The site on this nucleotide pyrophosphohydrolase from Nakamurella poses a mixed chemical problem. Its helices and loops present alanine, valine, leucine and proline alongside charged side chains and exposed backbone, so a binder must cover nonpolar surface without leaving polar groups buried and unpaired. The binder here is a nanobody. All structures and binding changes below come from a computer model's assessment of predicted interfaces, not from measurement.

Target sequence: MITPHTSGPGPQIDAFTGRLRAWPVSSWRHGDRAARTRRALQELADLAAPQPGEHPVPDLGAHVLADQLVVLVRAARDAGVEEDRLAGLLDALAGDLGLRR

Starting nanobody: EVQLVESGGGVVQPGGSLRLSCAASGFTFSDYSMYWYRQAAGIERELIASITIGGSTYYADSVKGRFTISRDNSENTMYLQMNSLRAEDTGLYYCVKITFEFSGGVFSRGDEHWGQGTLVTVSS

Structure prediction before any mutation:
């Protein structure tokens, strides 16, 4: 039996990534936001594909960071990473970016 | 089948304006970020503007303040308003759909779809 979750983290994860897709490039260049986000991208990639080998997530520019995040969150979900773990990672990123706690 | 058809190019004097359009079909347009690239003679293709599904825009320094990218998801169309045109803006302008994918532990560009381009000539 599947118990429905009316307030689970899935919609909050999607709202957060959607919010970042609307960020102007200047917001990404503030402080070390881009670097912290790239670290989160790499953590997601490692969670989504914990196989041997090194495949760093490429730096495609600040204007692509949010799209990369969306792809990697989806990949982690497809790999079976629990929603609570994804939410925790993105909450930590939100704090790193100076967004609400 | 993905199709991207650019239009609106032409010959214009320096300081003039043009509006480019990109008609898209064969995919759910509103689900993708879209890109304008240009290619001047003897130069590699360069990204000049992009727009996300959330409406966030990016501009190369060479066009910032003069060009405006926009989209109309109900018409499956992207636009590039080009003002204060200069001789160095001469080139072939491409509408591009770029996808990203993660497969086998590798983040990469997936399929790229390019239109045929529309020619902009700024005569001095």
């Amino acid at each position: 039996m599947i118990t429905p979750h009316t307030s689970g983290p899935g919609p909050q994860i999607d709202a957060f990534t959607g919010r970042l897709r609307a960020w102007p490039v200047s917001s990404w260049r503030h402080g070390d936001r881009a670097a912290r986000t790239r670290r989160a991208l790499q953590e997601l990639a490692d969670l989504a594909a914990p196989q041997p080998g090194e495949h760093p997530v490429p730096d495609l520019g600040a204007h692509v960071l949010a799209d990369q995040l969306v792809v990697l969150v989806r990949a982690a979900r497809d790999a079976g990473v629990e929603e609570d773990r994804l939410a925790g990672l993105l909450d930590a990123l939100a704090g790193d970016l100076g967004l609400r706690r | 089948e993905v199709q991207l058809v650019e239009s609106g190019g032409g010959v214009v004097q320096p300081g003039g304006s043009l509006r480019l359009s990109c008609a898209a079909s064969g995919f759910t347009f509103s689900d993708y970020s879209m890109y304008w690239y240009r290619q001047a003679a003897g130069i590699e293709r360069e990204l000049i503007a992009s727009i996300t599904i959330g409406g966030s825009t990016y501009y190369a320094d060479s066009v910032k303040g003069r060009f405006t990218i926009s989209r109309d998801n109900s018409e499956n169309t992207m636009y590039l308003q080009m003002n204060s045109l200069r001789a160095e803006d001469t080139g072939l302008y491409y509408c591009v759909k770029i996808t990203f994918e993660f497969s086998g532990g590798v983040f990469s560009r997936g399929d790229e779809h390019w239109g045929q381009g529309t020619l902009v000539t700024v005569s001095s």

Numbering is sequential along each chain, with no antibody scheme. Each variant is compared with its parent, the best design so far.

## Variant 1: Y35K and F100L

The binder's framework Y35 grazes target D67, while F100 in CDR3 rests on target L60 and V64. Substituting lysine and leucine is expected to hurt, and the parent stays. No reliable pose emerges. Lost aromatic packing may be responsible, but the two effects cannot be separated.

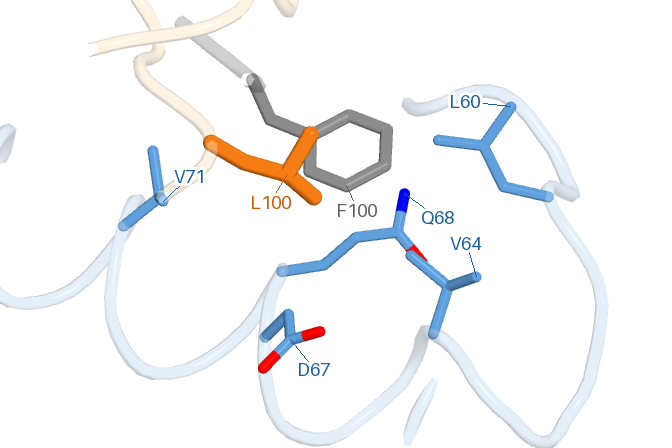
F100L near target L60, V64 and D67, with the old side chain gray, the new one orange and target residues blue. Throughout, dashed lines are the polar contacts of just the one model drawn; the text counts only contacts that most of the models share.

## Variant 2: T52Q and G110S

T52 in CDR2 hydrogen-bonds to the backbone of target R21, and G110 in CDR3 has no steady contact. With glutamine and serine, computed binding goes up, and this variant becomes the parent. Q52 bonds instead to the backbone of target H63, while S110 still lacks a steady partner. Either glutamine's reach or a less flexible CDR3 could contribute.

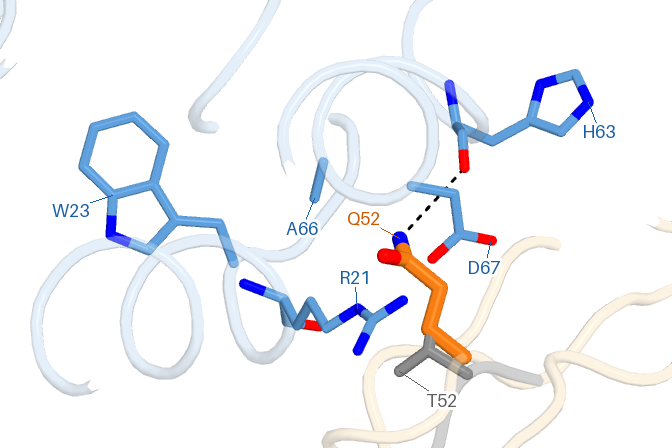
T52Q among target R21, W23, H63 and D67.

## Variant 3: Y35K and G105H

Y35 lightly touches target H63 and D67, and G105 in CDR3 skims target A49, P50 and H55. Lysine and histidine here are predicted to be very damaging and are dropped. The model cannot place this variant reliably, though a partly buried charge or a crowded loop is plausible.

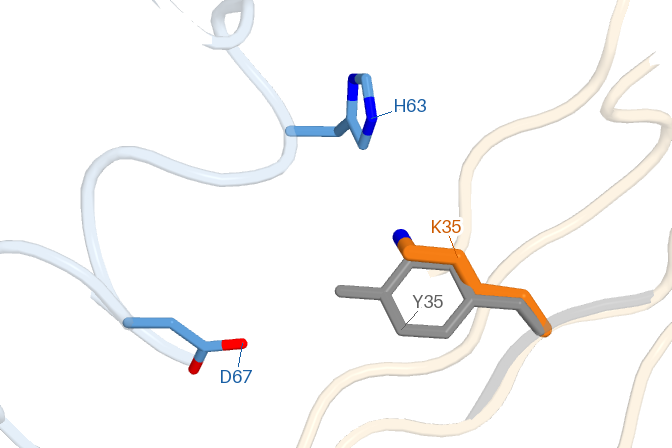
Y35K, laid onto the parent's pose, beside target H63 and D67.

## Variant 4: E101W

E101 in CDR3 makes only glancing contact with target V71. With tryptophan, computed binding goes down sharply, so glutamate stays. No dependable pose results, perhaps because the large indole cannot fit without disturbing the binder's neighbouring F100 and F102.

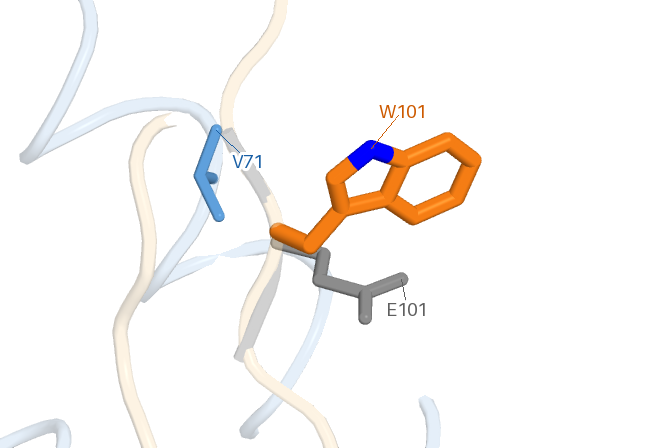
E101W beside target V71.

## Variant 5: G104D

G104 in CDR3 brushes target P50. Aspartate is predicted to be tolerated, with no clear gain, and is not carried forward. D104 makes the same faint contact, suggesting that its charge stays in water at the rim of the interface.

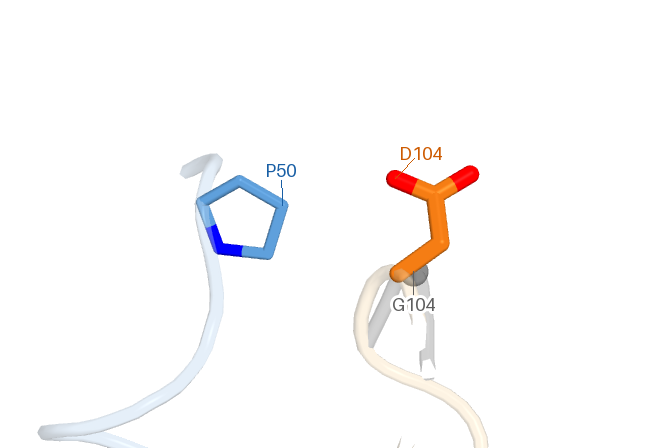
G104D beside target P50.

## Variant 6: S56F and F102Y

S56 in CDR2 sits against target A22 and hydrogen-bonds to the W23 backbone. The binder's F102 nestles among target A45, A48, A49, H55, L72 and A75. With phenylalanine and tyrosine, the variant is expected to be a much weaker binder and is set aside. Its pose is uncertain, but F56 lacks serine's hydroxyl and Y102 could push one into a largely nonpolar pocket.

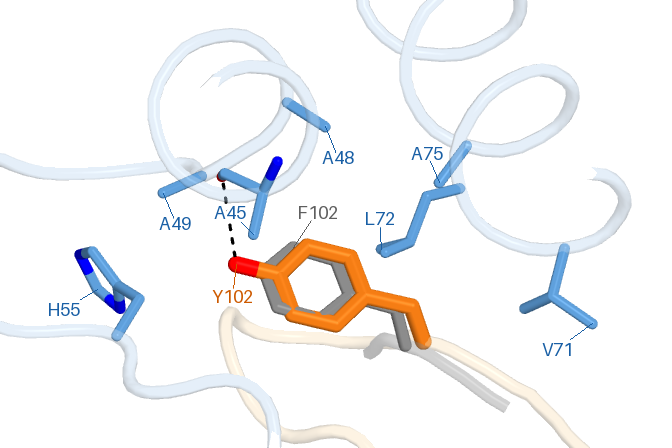
F102Y among target A45, A48, A49, H55, L72 and A75.

## Variant 7: I53T

I53 in CDR2 only just reaches target R21 in the parent. Threonine is predicted to be advantageous and is carried forward. T53 now packs against that arginine, probably because a smaller, more polar side chain settles more easily beside a charged group.

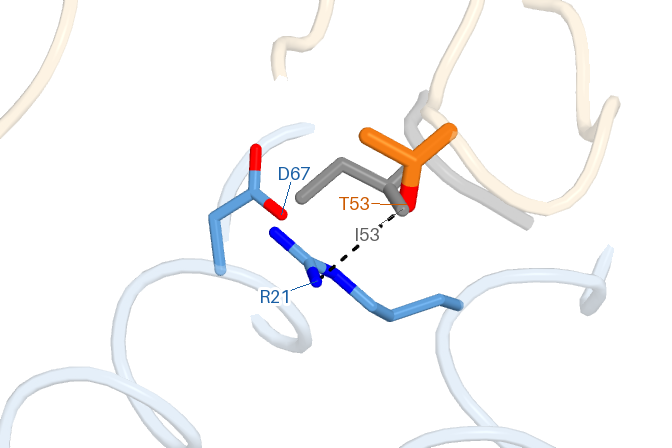
I53T near target R21 and D67.

## Variant 8: S33N and G105M

S33 in CDR1 hydrogen-bonds to target D67, and the binder's G105 lies lightly against target A49, P50 and H55. Asparagine and methionine are expected to hurt badly, and neither is kept. No trustworthy pose is available, but the longer amide might misalign the bond, or methionine might crowd CDR3.

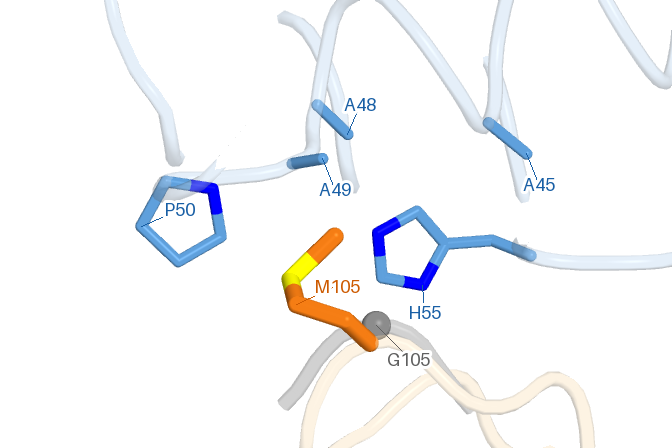
G105M near target A49, P50 and H55.

## Variant 9: S56H and F100N

Histidine replaces S56, which contacts target A22 and the W23 backbone, and asparagine replaces F100, which covers target L60 and V64. Computed binding goes far down, and the parent stands. The complex cannot be modelled with confidence. A small amide seems a poor match for two aliphatic side chains, although histidine may share the blame.

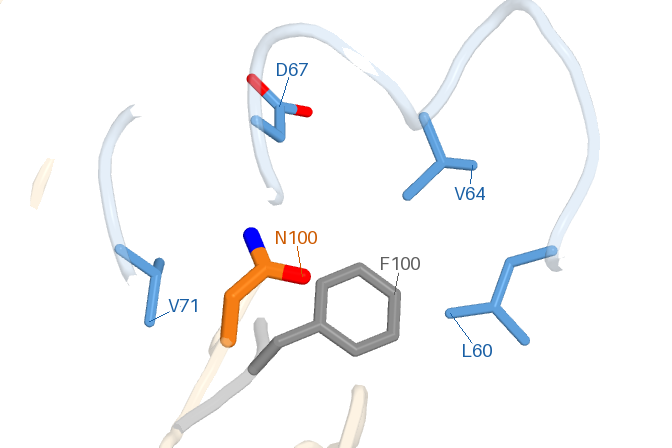
F100N near target L60, V64, D67 and V71.

## Variant 10: Q52N

In the current parent, Q52 leans on target R21. Shortening it to asparagine leaves computed binding about level, so glutamine remains. N52 hydrogen-bonds to the backbone of target R21 and W23, apparently an even exchange for the earlier packing.

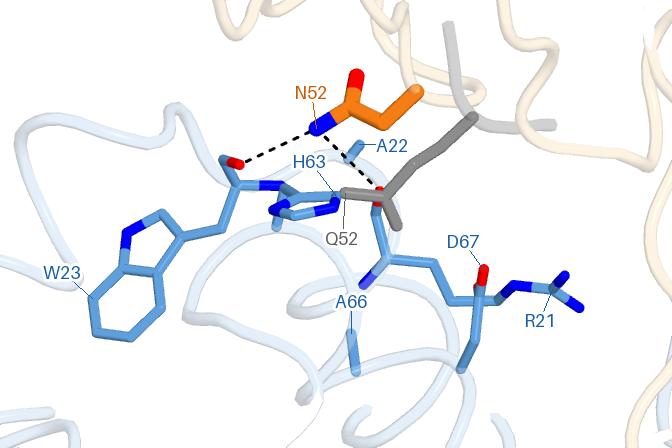
Q52N among target R21, A22, W23 and H63.

## Variant 11: F107Y

F107 in CDR3 lies against target V57, P58, Q68, V71 and L72. Adding tyrosine's hydroxyl is predicted to be damaging, so phenylalanine is retained. Y107 keeps all these contacts except V57, and the binder's F100 loses its packing against target V64. Making room for the hydroxyl may shift the loop, spreading the cost beyond one residue.

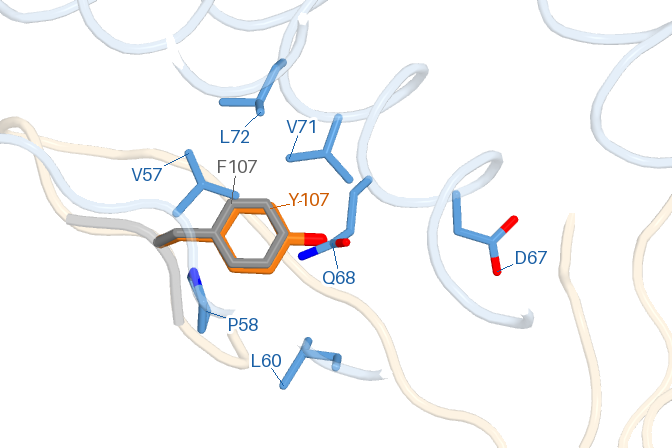
F107Y among target V57, P58, Q68, V71 and L72.

## Variant 12: Q52Y and G104Q

Tyrosine replaces Q52, which rests against target R21, and glutamine replaces G104, which grazes target P50. The result is expected to be a far weaker binder and is discarded. It has no reliable pose. Since position 104 accepts aspartate, suspicion falls on the tyrosine, though this pair cannot prove it.

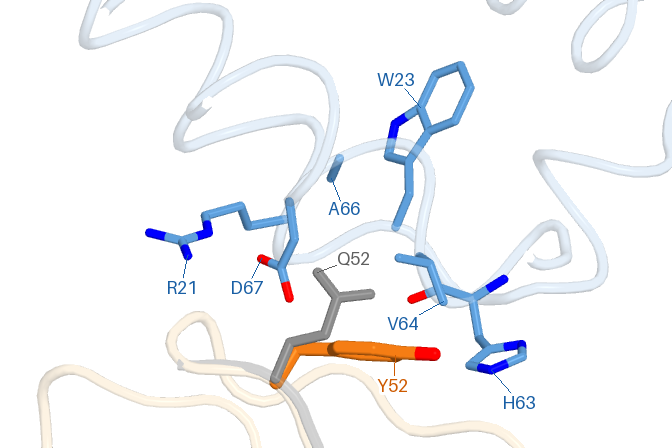
Q52Y from the double variant, laid onto the parent's pose, near target R21, W23 and H63.

## Variant 13: Q52Y

Here Q52, against target R21, is the only residue changed. Computed binding again goes down steeply, and the parent is unchanged. Tyrosine alone is thus enough for a large predicted loss. The pose remains uncertain, but a rigid ring is probably too bulky for this space.

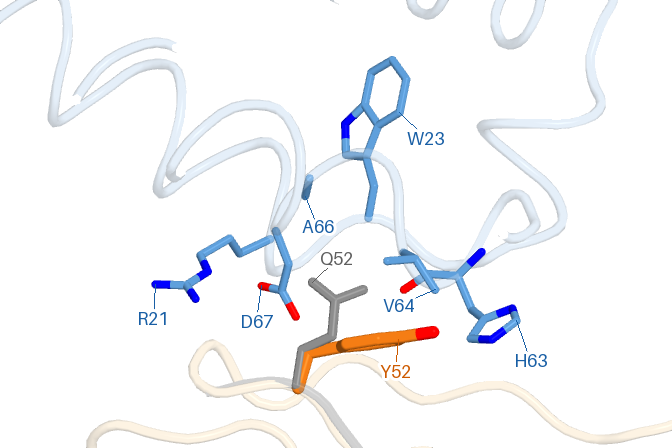
Q52Y alone, laid onto the parent's pose, near target R21, W23 and H63.

## Variant 14: Y35T and F102M

Y35 skims target H63 and D67, while the binder's F102 fills the pocket formed by target A45, A48, A49, L72 and A75. Threonine and methionine are predicted to be severely damaging and are not kept. No convincing pose is found. Flexible methionine may fill the pocket less well than a flat ring, or shrinking residue 35 may remove support from the binder's loops.

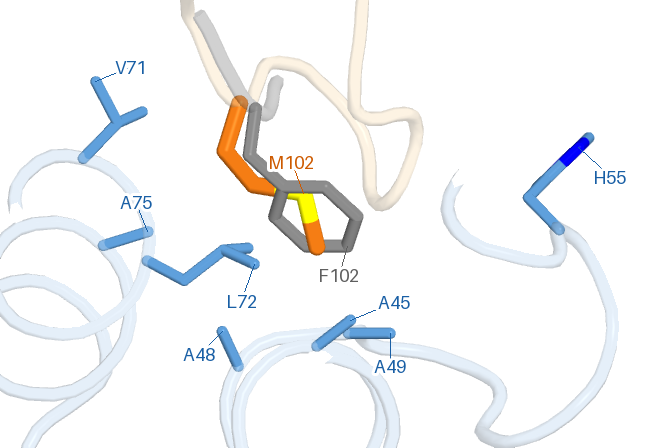
F102M among target A45, A48, A49, L72 and A75.

## Variant 15: Q52T and E101S

Q52, packed against target R21, returns to threonine, and E101, in faint contact with target V71, becomes serine. The pair is expected to help and gives the new parent. T52 regains its bond to the target's R21 backbone, while S101 still only brushes V71. Removing a charge beside nonpolar surface could be useful, but neither substitution can be credited alone.

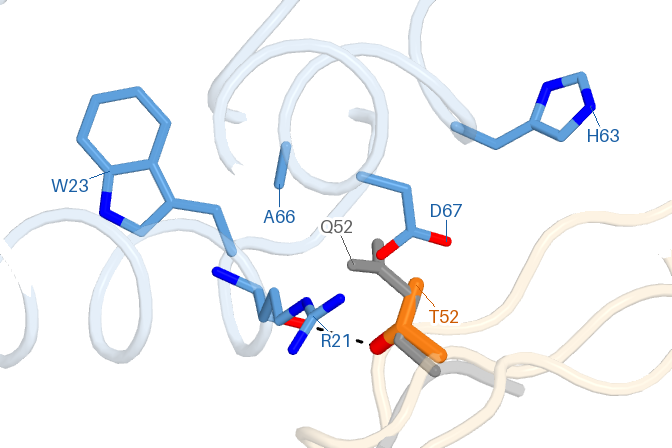
Q52T among target R21, W23, H63 and D67.

## Variant 16: T52A

Alanine replaces T52, which hydrogen-bonds to the backbone of target R21. This is expected to hurt greatly, so threonine stays. A52 hardly reaches the arginine, and although the binder's T53 gains a hydrogen bond to it, that apparently cannot make up for the missing hydroxyl and methyl at position 52.

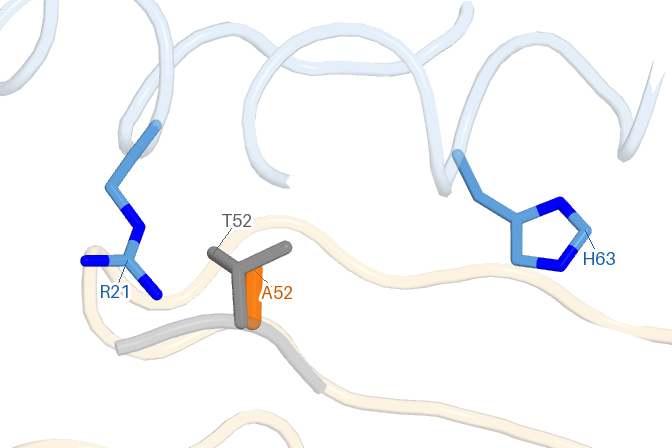
T52A near target R21 and H63.

## Variant 17: S33H and Y58T

S33 bonds to target D67, and Y58 in CDR2 lies against target H63. With histidine and threonine, computed binding goes down heavily, and both are dropped. The model settles on no clear pose. Crowding beside the aspartate and loss of aromatic cover for the target histidine are both possible causes.

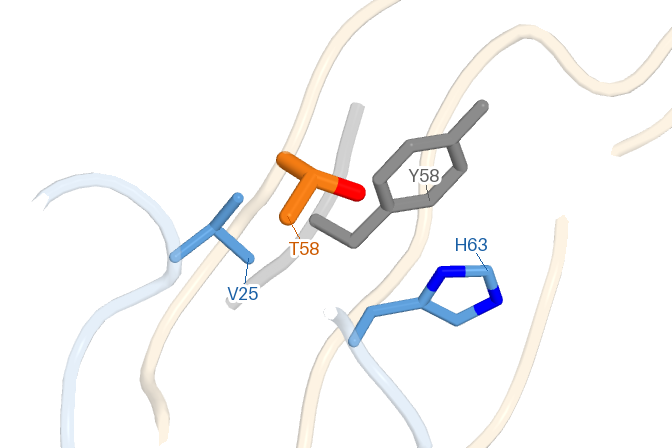
Y58T near target V25 and H63.

## Variant 18: S50T and S101G

S50 in CDR2 grazes target H63, as the binder's S101 does target V71. Threonine and glycine are predicted to be highly damaging, and the parent is retained. T50 now packs against H63 and G101 keeps its faint contact, so the contacts do not explain the loss. Glycine might loosen CDR3 between two packing phenylalanines.

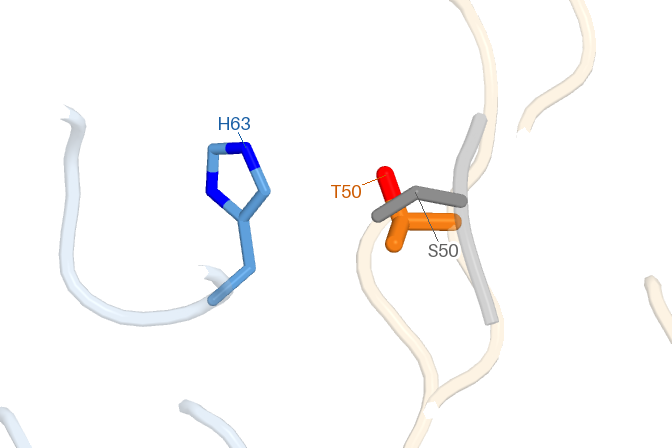
S50T beside target H63.

## The resulting design

The best design is variant 15, which differs from the start by I53T, E101S and G110S. It is expected to be a much stronger binder than the start, and its interface is modelled with confidence.

Final sequence: EVQLVESGGGVVQPGGSLRLSCAASGFTFSDYSMYWYRQAAGIERELIASITTGGSTYYADSVKGRFTISRDNSENTMYLQMNSLRAEDTGLYYCVKITFSFSGGVFSRSDEHWGQGTLVTVSS

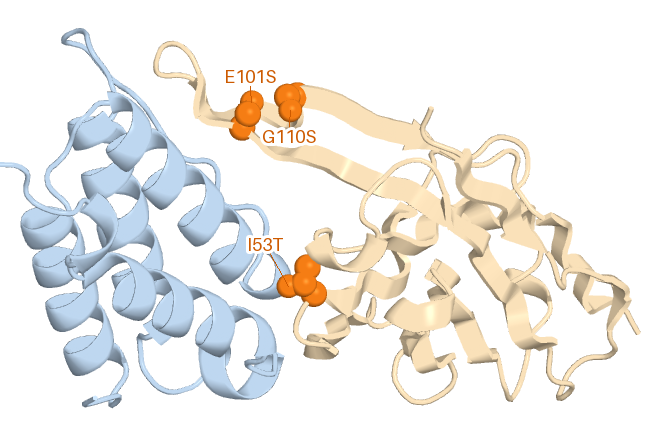
The final complex, with the target pale blue, the binder pale orange and side chains that differ from the start as orange spheres.

## What this target wants

The predictions favor phenylalanines in CDR3 over the nonpolar surface: F100 on target L60 and V64, F102 in the alanine-rich pocket, and F107 against target P58, Q68, V71 and L72. Even an added hydroxyl hurts computed binding at 107, whereas the evidence at 100 and 102 comes only from paired substitutions.

On the polar side, they favor compact hydroxyl side chains: S33 for target D67, T52 and T53 for target R21, and S56 for target A22 and the W23 backbone. Binder position 52 also accommodates an amide, but neither alanine nor tyrosine. Binder Y58 covers target H63, and the backbone of binder G105 bonds to target H55. Framework K64 remains near the like charge of target R29, an untested liability.

Light contact does not imply spare room. Binder position 104 tolerates aspartate, but 101, serine in the best design, fares badly as tryptophan. The predictions therefore favor avoiding large rings at 52 and 101, keeping polar groups off the three phenylalanines and, less certainly, leaving Y35 and G105 as they are.